Researcher: This site on a bacterial antitoxin mixes acidic side chains with exposed hydrophobic ones and a pair of arginines. How does an antibody Fv satisfy all three?

The target is MKKVALSEVKDDLSRFLRLAEKEEVVITRHGRPAGVLIGFESEDDWFDYRLQNDPRFLKRVEAARTSLRAGRGKKIEKVKT

The starting design is VH: EVQLVQSGPELKKPGASVKVSCKASGYSFFLYYHNWVRQAPGQGLEWMGWIIHLGGGTTYADDFKGRFVFSLDTSVSTAYLQISSLKAEDTAVYYCEREGYIPNWGQGTLVTVSS VL: DIQVTQSPSSLSASVGDRVTITCITSTDVGILLNWYQQKPGKVPKLLISGLVPFIPGVPSRFSGSGSGTDFTLTISSLQPEDVATYYCLQQYSDIYTFGQGTKVEIK

This is the structural model for those sequences.
């Protein structure tokens, strides 16, 4: 985890987004945590992050899989966003 | 390409310690659950627990609470399993596994504990 | 903890036979039960997933069915290369549970 002042992020967002692909970046205001920047190296990392951290997304993926097994949906090779 | 490369085989005496490493590449290491799985010779797969950096979570199966410690080093994208006070029954292959839509497994590390 | 009972513990069948392996969980796990194949001396390989409809490199003779507590792995026509031990794994709870394994052999 790396803590970075908001003023530094404002000056170079692209660099901190690249850093956020490797570790959690906590944005501080007046020395206190104010936000978190999470970067993804790929769309697969973002997809897996949502499966892991968003119960509504997991339920949508489960529902799509159940409908396909029941024959109501189209064949899909891989679930992606 | 997602890869998990584990450290080489270990030969240890009872009472010693061992630290197995699992070096990851090809994904955002800190976002993923990493599982550890044990397989004693001729036996089935045993889930030992998981660790994740994001949110700081760790869980151990009951049989692995105590002498078994998971850790992560995100600076080198490596998961570790440390086993202290080794016993003969700790002889097994130890796998690391990155959880996900499609999971990825390390090649396994044989730890042999023999007098 | 969720208990997983896998049966049979072993089986022997002829090439071309239909083979079924079952796992029963003590609690409803939805579709969050996966099947692994492990050949001697090899790393476990994901064979069937509750979430993933098509796993690359898995022959079409392998299929999984069930939800809730009762799950079945089917090999529609057993081949010599299918000699392996098969495991189910529930990943519904924070504490995951493997079935005991089913060793499949050719007569």
């Amino acid at each position: 985890m790396k803590k970075v002042a908001l003023s530094e992020v404002k000056d170079d967002l692209s660099r901190f987004l690249r850093l956020a692909e490797k570790e959690e970046v906590v944005i501080t205001r007046h020395g206190r945590p104010a936000g978190v920047l999470i970067g993804f190296e790929s769309e697969d990392d973002w997809f897996d992050y949502r499966l892991q951290n968003d119960p509504r997304f997991l339920k949508r993926v489960e529902a799509a899989r159940t409908s396909l097994r029941a024959g109501r949906g189209k064949k899909i090779e891989k679930v992606k966003t | 390409e997602v890869q998990l490369v584990q450290s080489g085989p270990e030969l240890k005496k009872p009472g010693a310690s061992v630290k197995v490493s699992c070096k990851a590449s090809g994904y955002s290491f800190f976002l993923y659950y990493h599982n550890w799985v044990r397989q004693a010779p001729g036996q089935g797969l045993e889930w030992m627990g998981w660790i994740i950096h994001l949110g700081g979570g760790t869980t151990y199966a009951d049989d692995f609470k105590g002498r078994f410690v998971f850790s992560l080093d995100t600076s080198v994208s490596t998961a570790y399993l440390q086993i202290s006070s080794l016993k003969a029954e700790d002889t097994a292959v130890y796998y690391c596994e990155r959880e996900g839509y499609i999971p990825n497994w390390g090649q396994g590390t044989l730890v042999t504990v023999s007098s | 903890d969720i208990q997983v009972t896998q049966s049979p513990s072993s089986l022997s069948a002829s090439v071309g036979d239909r083979v079924t392996i079952t796992c029963i969980t003590s609690t409803d796990v939805g579709i969050l039960l996966n099947w692994y194949q492990q050949k001697p001396g090899k790393v476990p390989k994901l064979l069937i997933s509750g979430l993933v409809p098509f796993i690359p490199g898995v022959p079409s003779r392998f299929s999984g069915s069930g939800s809730g507590t009762d799950f079945t792995l089917t090999i529609s026509s057993l081949q010599p290369e299918d000699v392996a031990t098969y495991y189910c794994l529930q990943q519904y709870s924070d504490i995951y549970t493997f079935g005991q394994g089913t060793k499949v052999e050719i007569k």

Modeller: Its heavy chain meets the acidic and aromatic patch around target D45, D48 and Y49, while its light chain lies along the helix bearing R65 and R69. Numbering is sequential along each chain. All structures and binding effects here are computed, not measured.

Researcher: Tell me whether heavy-chain Y32W affects binding.

Modeller: It seems to: predicted binding weakens sharply. Y32 lies against target D45 and D48 and hydrogen-bonds to both. Tryptophan is bulkier and lacks the hydroxyl, which may explain why no reliable pose emerges.

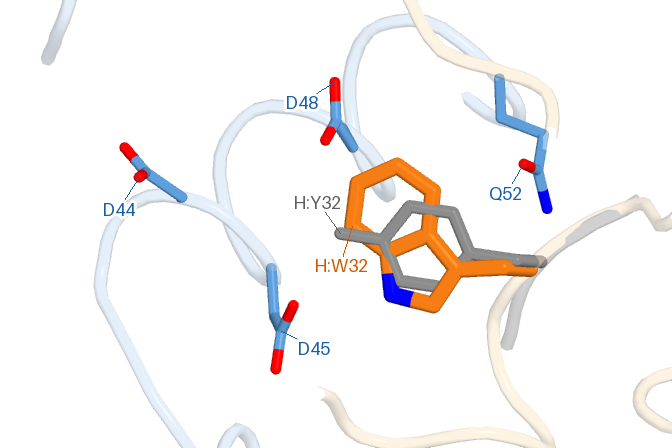
Heavy-chain Y32W overlaid on the earlier pose near target D45 and D48, with the old side chain gray, the new orange and target residues blue. The close-ups each come from a single predicted structure, whose polar contacts are dashed; the discussion ignores those that don't recur across predictions.

Researcher: Do heavy-chain G26V+G100H and light-chain P53W together make a better or worse binder?

Modeller: A much worse one, by prediction. G26 has no steady contact, G100 grazes target D48, and P53 rests on target R65. All three grow and the pose becomes uncertain, so crowding is plausible, but I can't single one out.

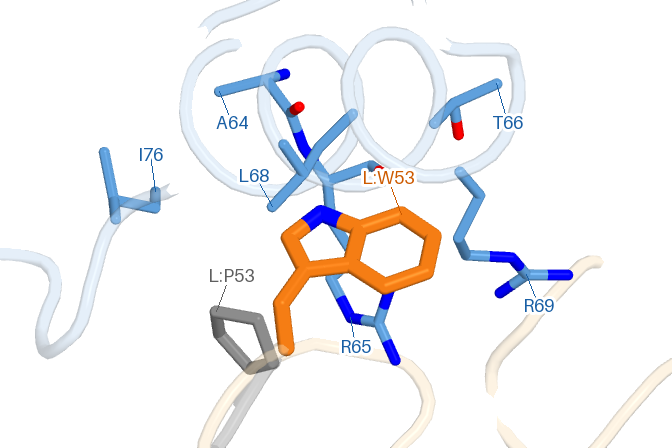
Light-chain P53W overlaid on the earlier pose near target R65 and L68.

Researcher: Classify light-chain F54Y: enhancing, neutral or detrimental?

Modeller: Neutral for predicted affinity. F54 lies against target K75, whereas tyrosine only brushes L68. In the heavy chain, Y27 gains a backbone hydrogen bond to target E41, and L31 replaces L54 against target I38. These shifts bring no net gain, so we keep the starting design.

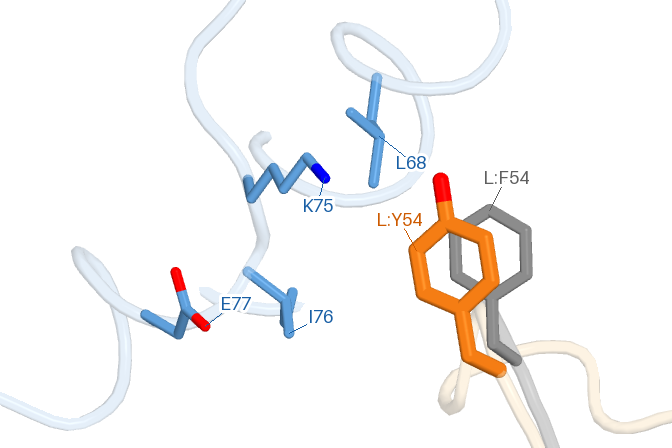
Light-chain F54Y near target L68 and K75.

Researcher: True or false: heavy-chain L31G strengthens binding.

Modeller: False; predicted binding gets far weaker. L31 nestles against target F40 and Y49, and its backbone hydrogen-bonds to Q52. Glycine gives no dependable pose, probably because it strips away that hydrophobic contact and loosens the loop.

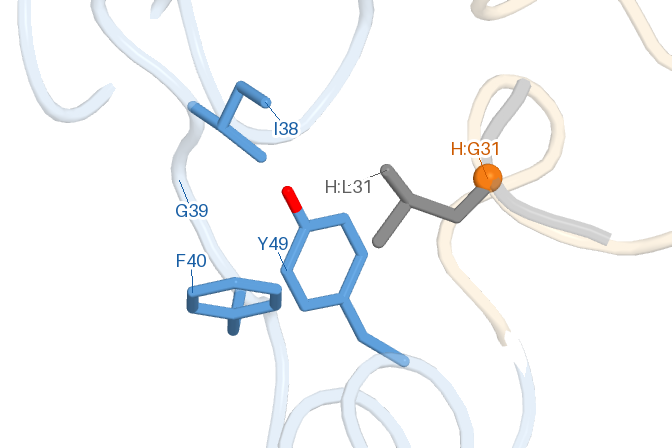
Heavy-chain L31G overlaid on the earlier pose near target F40 and Y49.

Researcher: Where does light-chain I31T land relative to the best design so far?

Modeller: Below it in the predictions. I31 leans on target E62 and R65, charged residues whose carbon stems can still make nonpolar contact. Smaller, more polar threonine probably covers them less well, though its placement is uncertain.

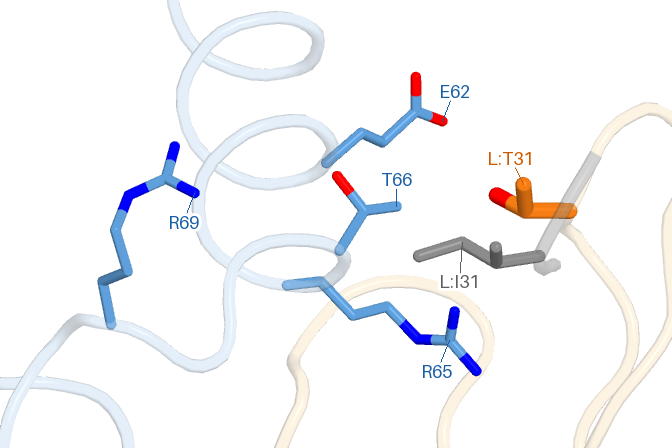
Light-chain I31T near target E62 and R65.

Researcher: Do heavy-chain S28A+Y101G and light-chain F54G weaken or strengthen the grip?

Modeller: They greatly weaken the modelled grip, leaving no convincing pose. S28 hydrogen-bonds to target D45 and the backbone of E21 and E41. Y101 covers target F47 and L51, and F54 meets K75. A hydroxyl and two rings vanish together, so their individual costs are unknown.

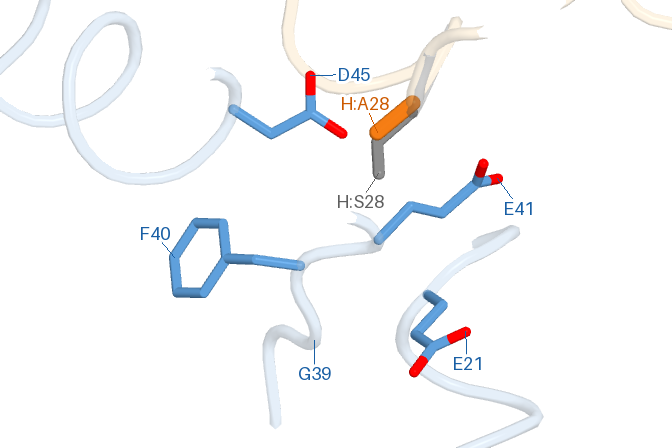
Heavy-chain S28A overlaid on the earlier pose near target E21, E41 and D45.

Researcher: Does combining heavy-chain G26Y+Y32F with light-chain F54L affect binding?

Modeller: It seems to: predicted binding weakens, and the pose is unsettled. Phenylalanine lacks the hydroxyl that Y32 offers target D45 and D48, making it a suspect. However, the added bulk at 26 or the lost ring beside target K75 could also contribute.

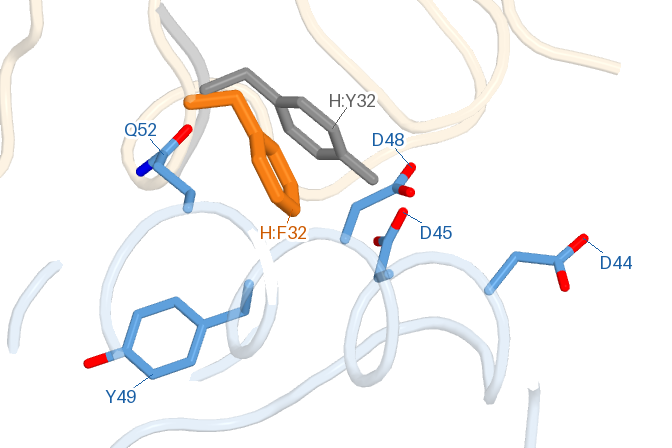
Heavy-chain Y32F near target D45 and D48.

Researcher: Is heavy-chain F30Q a better or worse binder?

Modeller: Far worse, as modelled. F30 spreads across target E21, K22, E23 and E24. Glutamine might seem suited to that charged stretch, yet it yields no trustworthy pose. I infer that a broad, flat surface serves better there than a flexible amide.

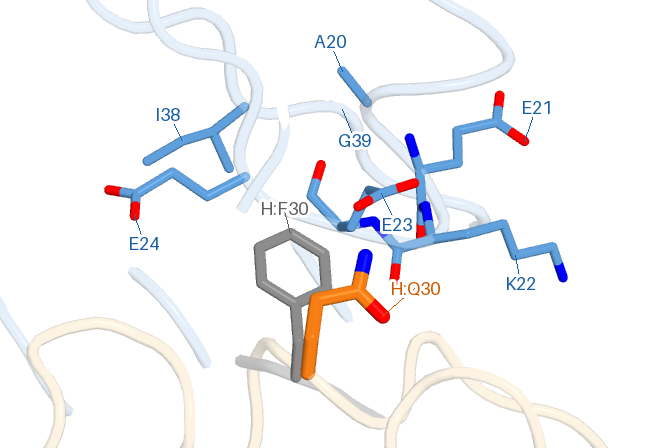
Heavy-chain F30Q overlaid on the earlier pose near target E21 through E24.

Researcher: How would you classify heavy-chain S28N with light-chain L51I+S93G?

Modeller: Detrimental to predicted affinity. Asparagine may be too long for S28's hydrogen bonds around target E41 and D45, and isoleucine reshapes the side chain touching target L58. S93 has no steady contact to lose. With the pose in doubt, the cause stays open.

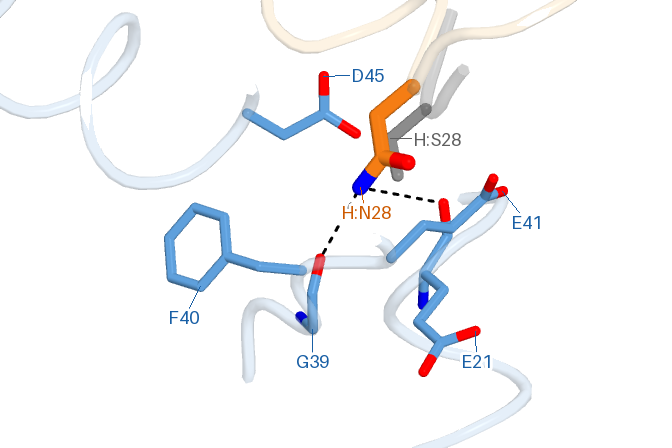
Heavy-chain S28N near target E21, E41 and D45.

Researcher: True or false: heavy-chain Y27K+L31V+Y32H strengthens binding.

Modeller: False; computed binding falls steeply, without a clear pose. Y27 only skims target E41 and D45. Valine shortens the reach toward F40 and Y49, and histidine may not span D45 and D48 as tyrosine does. A lysine near those acids doesn't rescue the combination.

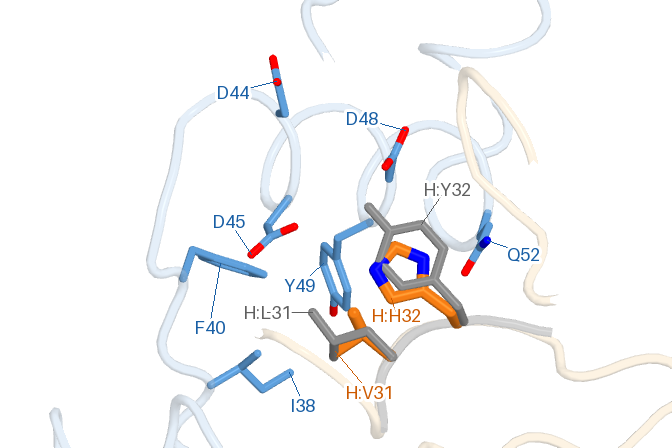
Heavy-chain L31V+Y32H near target F40, D45, D48 and Y49.

Researcher: Where does heavy-chain G100F land?

Modeller: Far below the best design so far, by prediction. G100 only just reaches target D48, and the variant has no credible pose. There may be no room for a ring, or the loop may need glycine's backbone freedom.

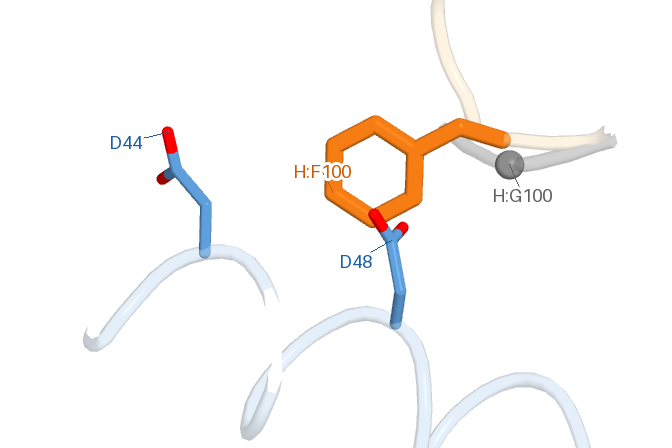
Heavy-chain G100F overlaid on the earlier pose near target D44 and D48.

Researcher: Does light-chain F54L alone weaken or strengthen the grip?

Modeller: Neither; the predicted grip is essentially unchanged. Leucine gives up the contact with target K75, which therefore looks dispensable. That points toward the heavy-chain substitutions as the cause of the earlier loss with G26Y+Y32F. We still keep the starting design.

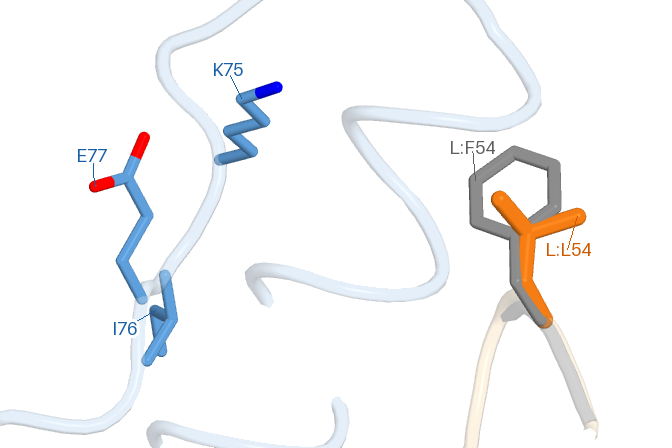
Light-chain F54L near target K75.

Researcher: Tell me whether heavy-chain S28T+L31I with light-chain S93N affects binding.

Modeller: It seems to: predicted binding improves, making this the best design so far. T28 loses the hydrogen bond to target E21 but keeps those to E41 and D45, and now presses against D45. I31 retains F40, Y49 and Q52 while also reaching D45. N93, like serine, makes no steady contact. A snugger fit around D45 may explain the gain, though no substitution is isolated. All three carry forward.

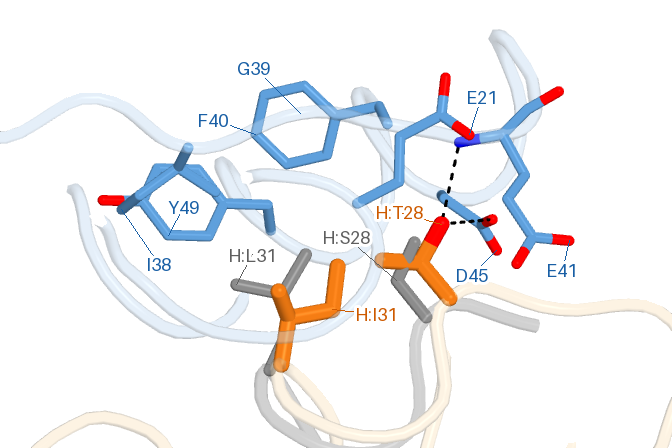
Heavy-chain S28T+L31I near target F40, E41, D45 and Y49.

Researcher: On that design, does heavy-chain E99Q make a better or worse binder?

Modeller: A far better one, by prediction, so it carries forward too. Neither glutamate nor glutamine steadily touches the target, so direct contacts don't explain it. Removing a negative charge may ease repulsion from this acidic patch, or free neighbouring heavy-chain R98 to engage it.

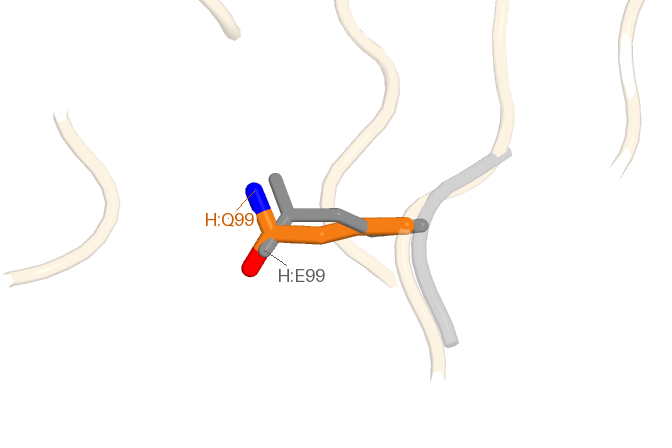
Heavy-chain E99Q, with no target residue close enough to be drawn.

Researcher: Classify heavy-chain L54F+Y101S with light-chain V52Q.

Modeller: Detrimental to predicted affinity, so they are dropped. Heavy-chain F54 meets the same target E24, I38 and Y49 as leucine. S101 keeps F47 and adds a hydrogen bond to D48, but loses target L51, which light-chain L51 now touches. Light-chain Q52 only brushes target F47, R65 and K78, where valine grazed R65, and light-chain P53 loses target L68. Reduced hydrophobic cover may outweigh the new bond, but the effects can't be separated.

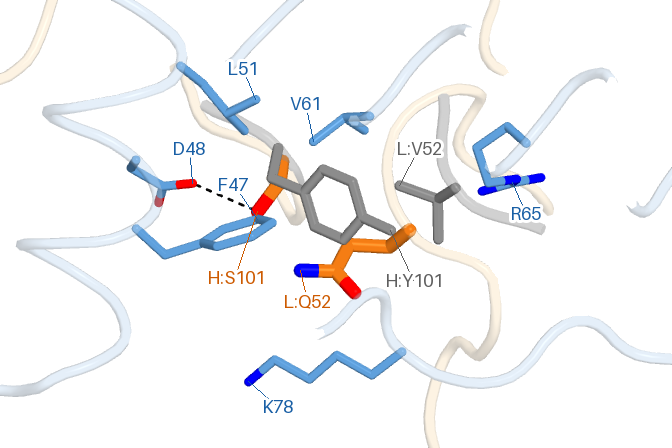
Heavy-chain Y101S and light-chain V52Q near target F47, D48, L51 and R65.

Researcher: Which design is best overall?

Modeller: The one with heavy-chain S28T+L31I+E99Q and light-chain S93N. It is predicted to bind far better than the start, with a confidently modelled interface that includes a salt bridge from heavy-chain R98 to target D48.

Its sequence is VH: EVQLVQSGPELKKPGASVKVSCKASGYTFFIYYHNWVRQAPGQGLEWMGWIIHLGGGTTYADDFKGRFVFSLDTSVSTAYLQISSLKAEDTAVYYCERQGYIPNWGQGTLVTVSS VL: DIQVTQSPSSLSASVGDRVTITCITSTDVGILLNWYQQKPGKVPKLLISGLVPFIPGVPSRFSGSGSGTDFTLTISSLQPEDVATYYCLQQYNDIYTFGQGTKVEIK

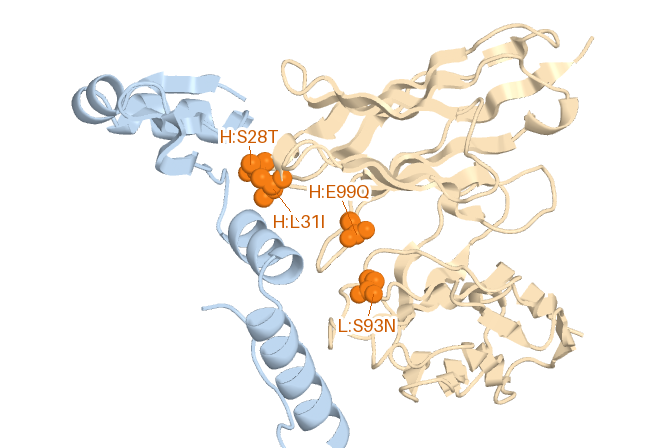
The final complex, with the target pale blue, the binder pale orange and side chains that differ from the start as orange spheres.

Researcher: What does this target want from a binder?

Modeller: The predictions favor a heavy chain that fits closely around target D45 and D48, with a small hydroxyl side chain at 28, tyrosine at 32 and arginine at 98. They also favor nonpolar cover: heavy-chain F30 over target E21 through E24, I31 against F40 and Y49, L54 by I38, and Y101 over F47 and L51.

In the light chain, the favored design sets hydrophobic I31, L51 and P53 along the target helix, with backbone hydrogen bonds to R65 and R69. Light-chain 54 tolerates tyrosine or leucine.

The predictions argue against a negative charge at heavy-chain 99, bulk at 100, tryptophan at 32, glycine at 31 and glutamine at 30, and against threonine at light-chain 31.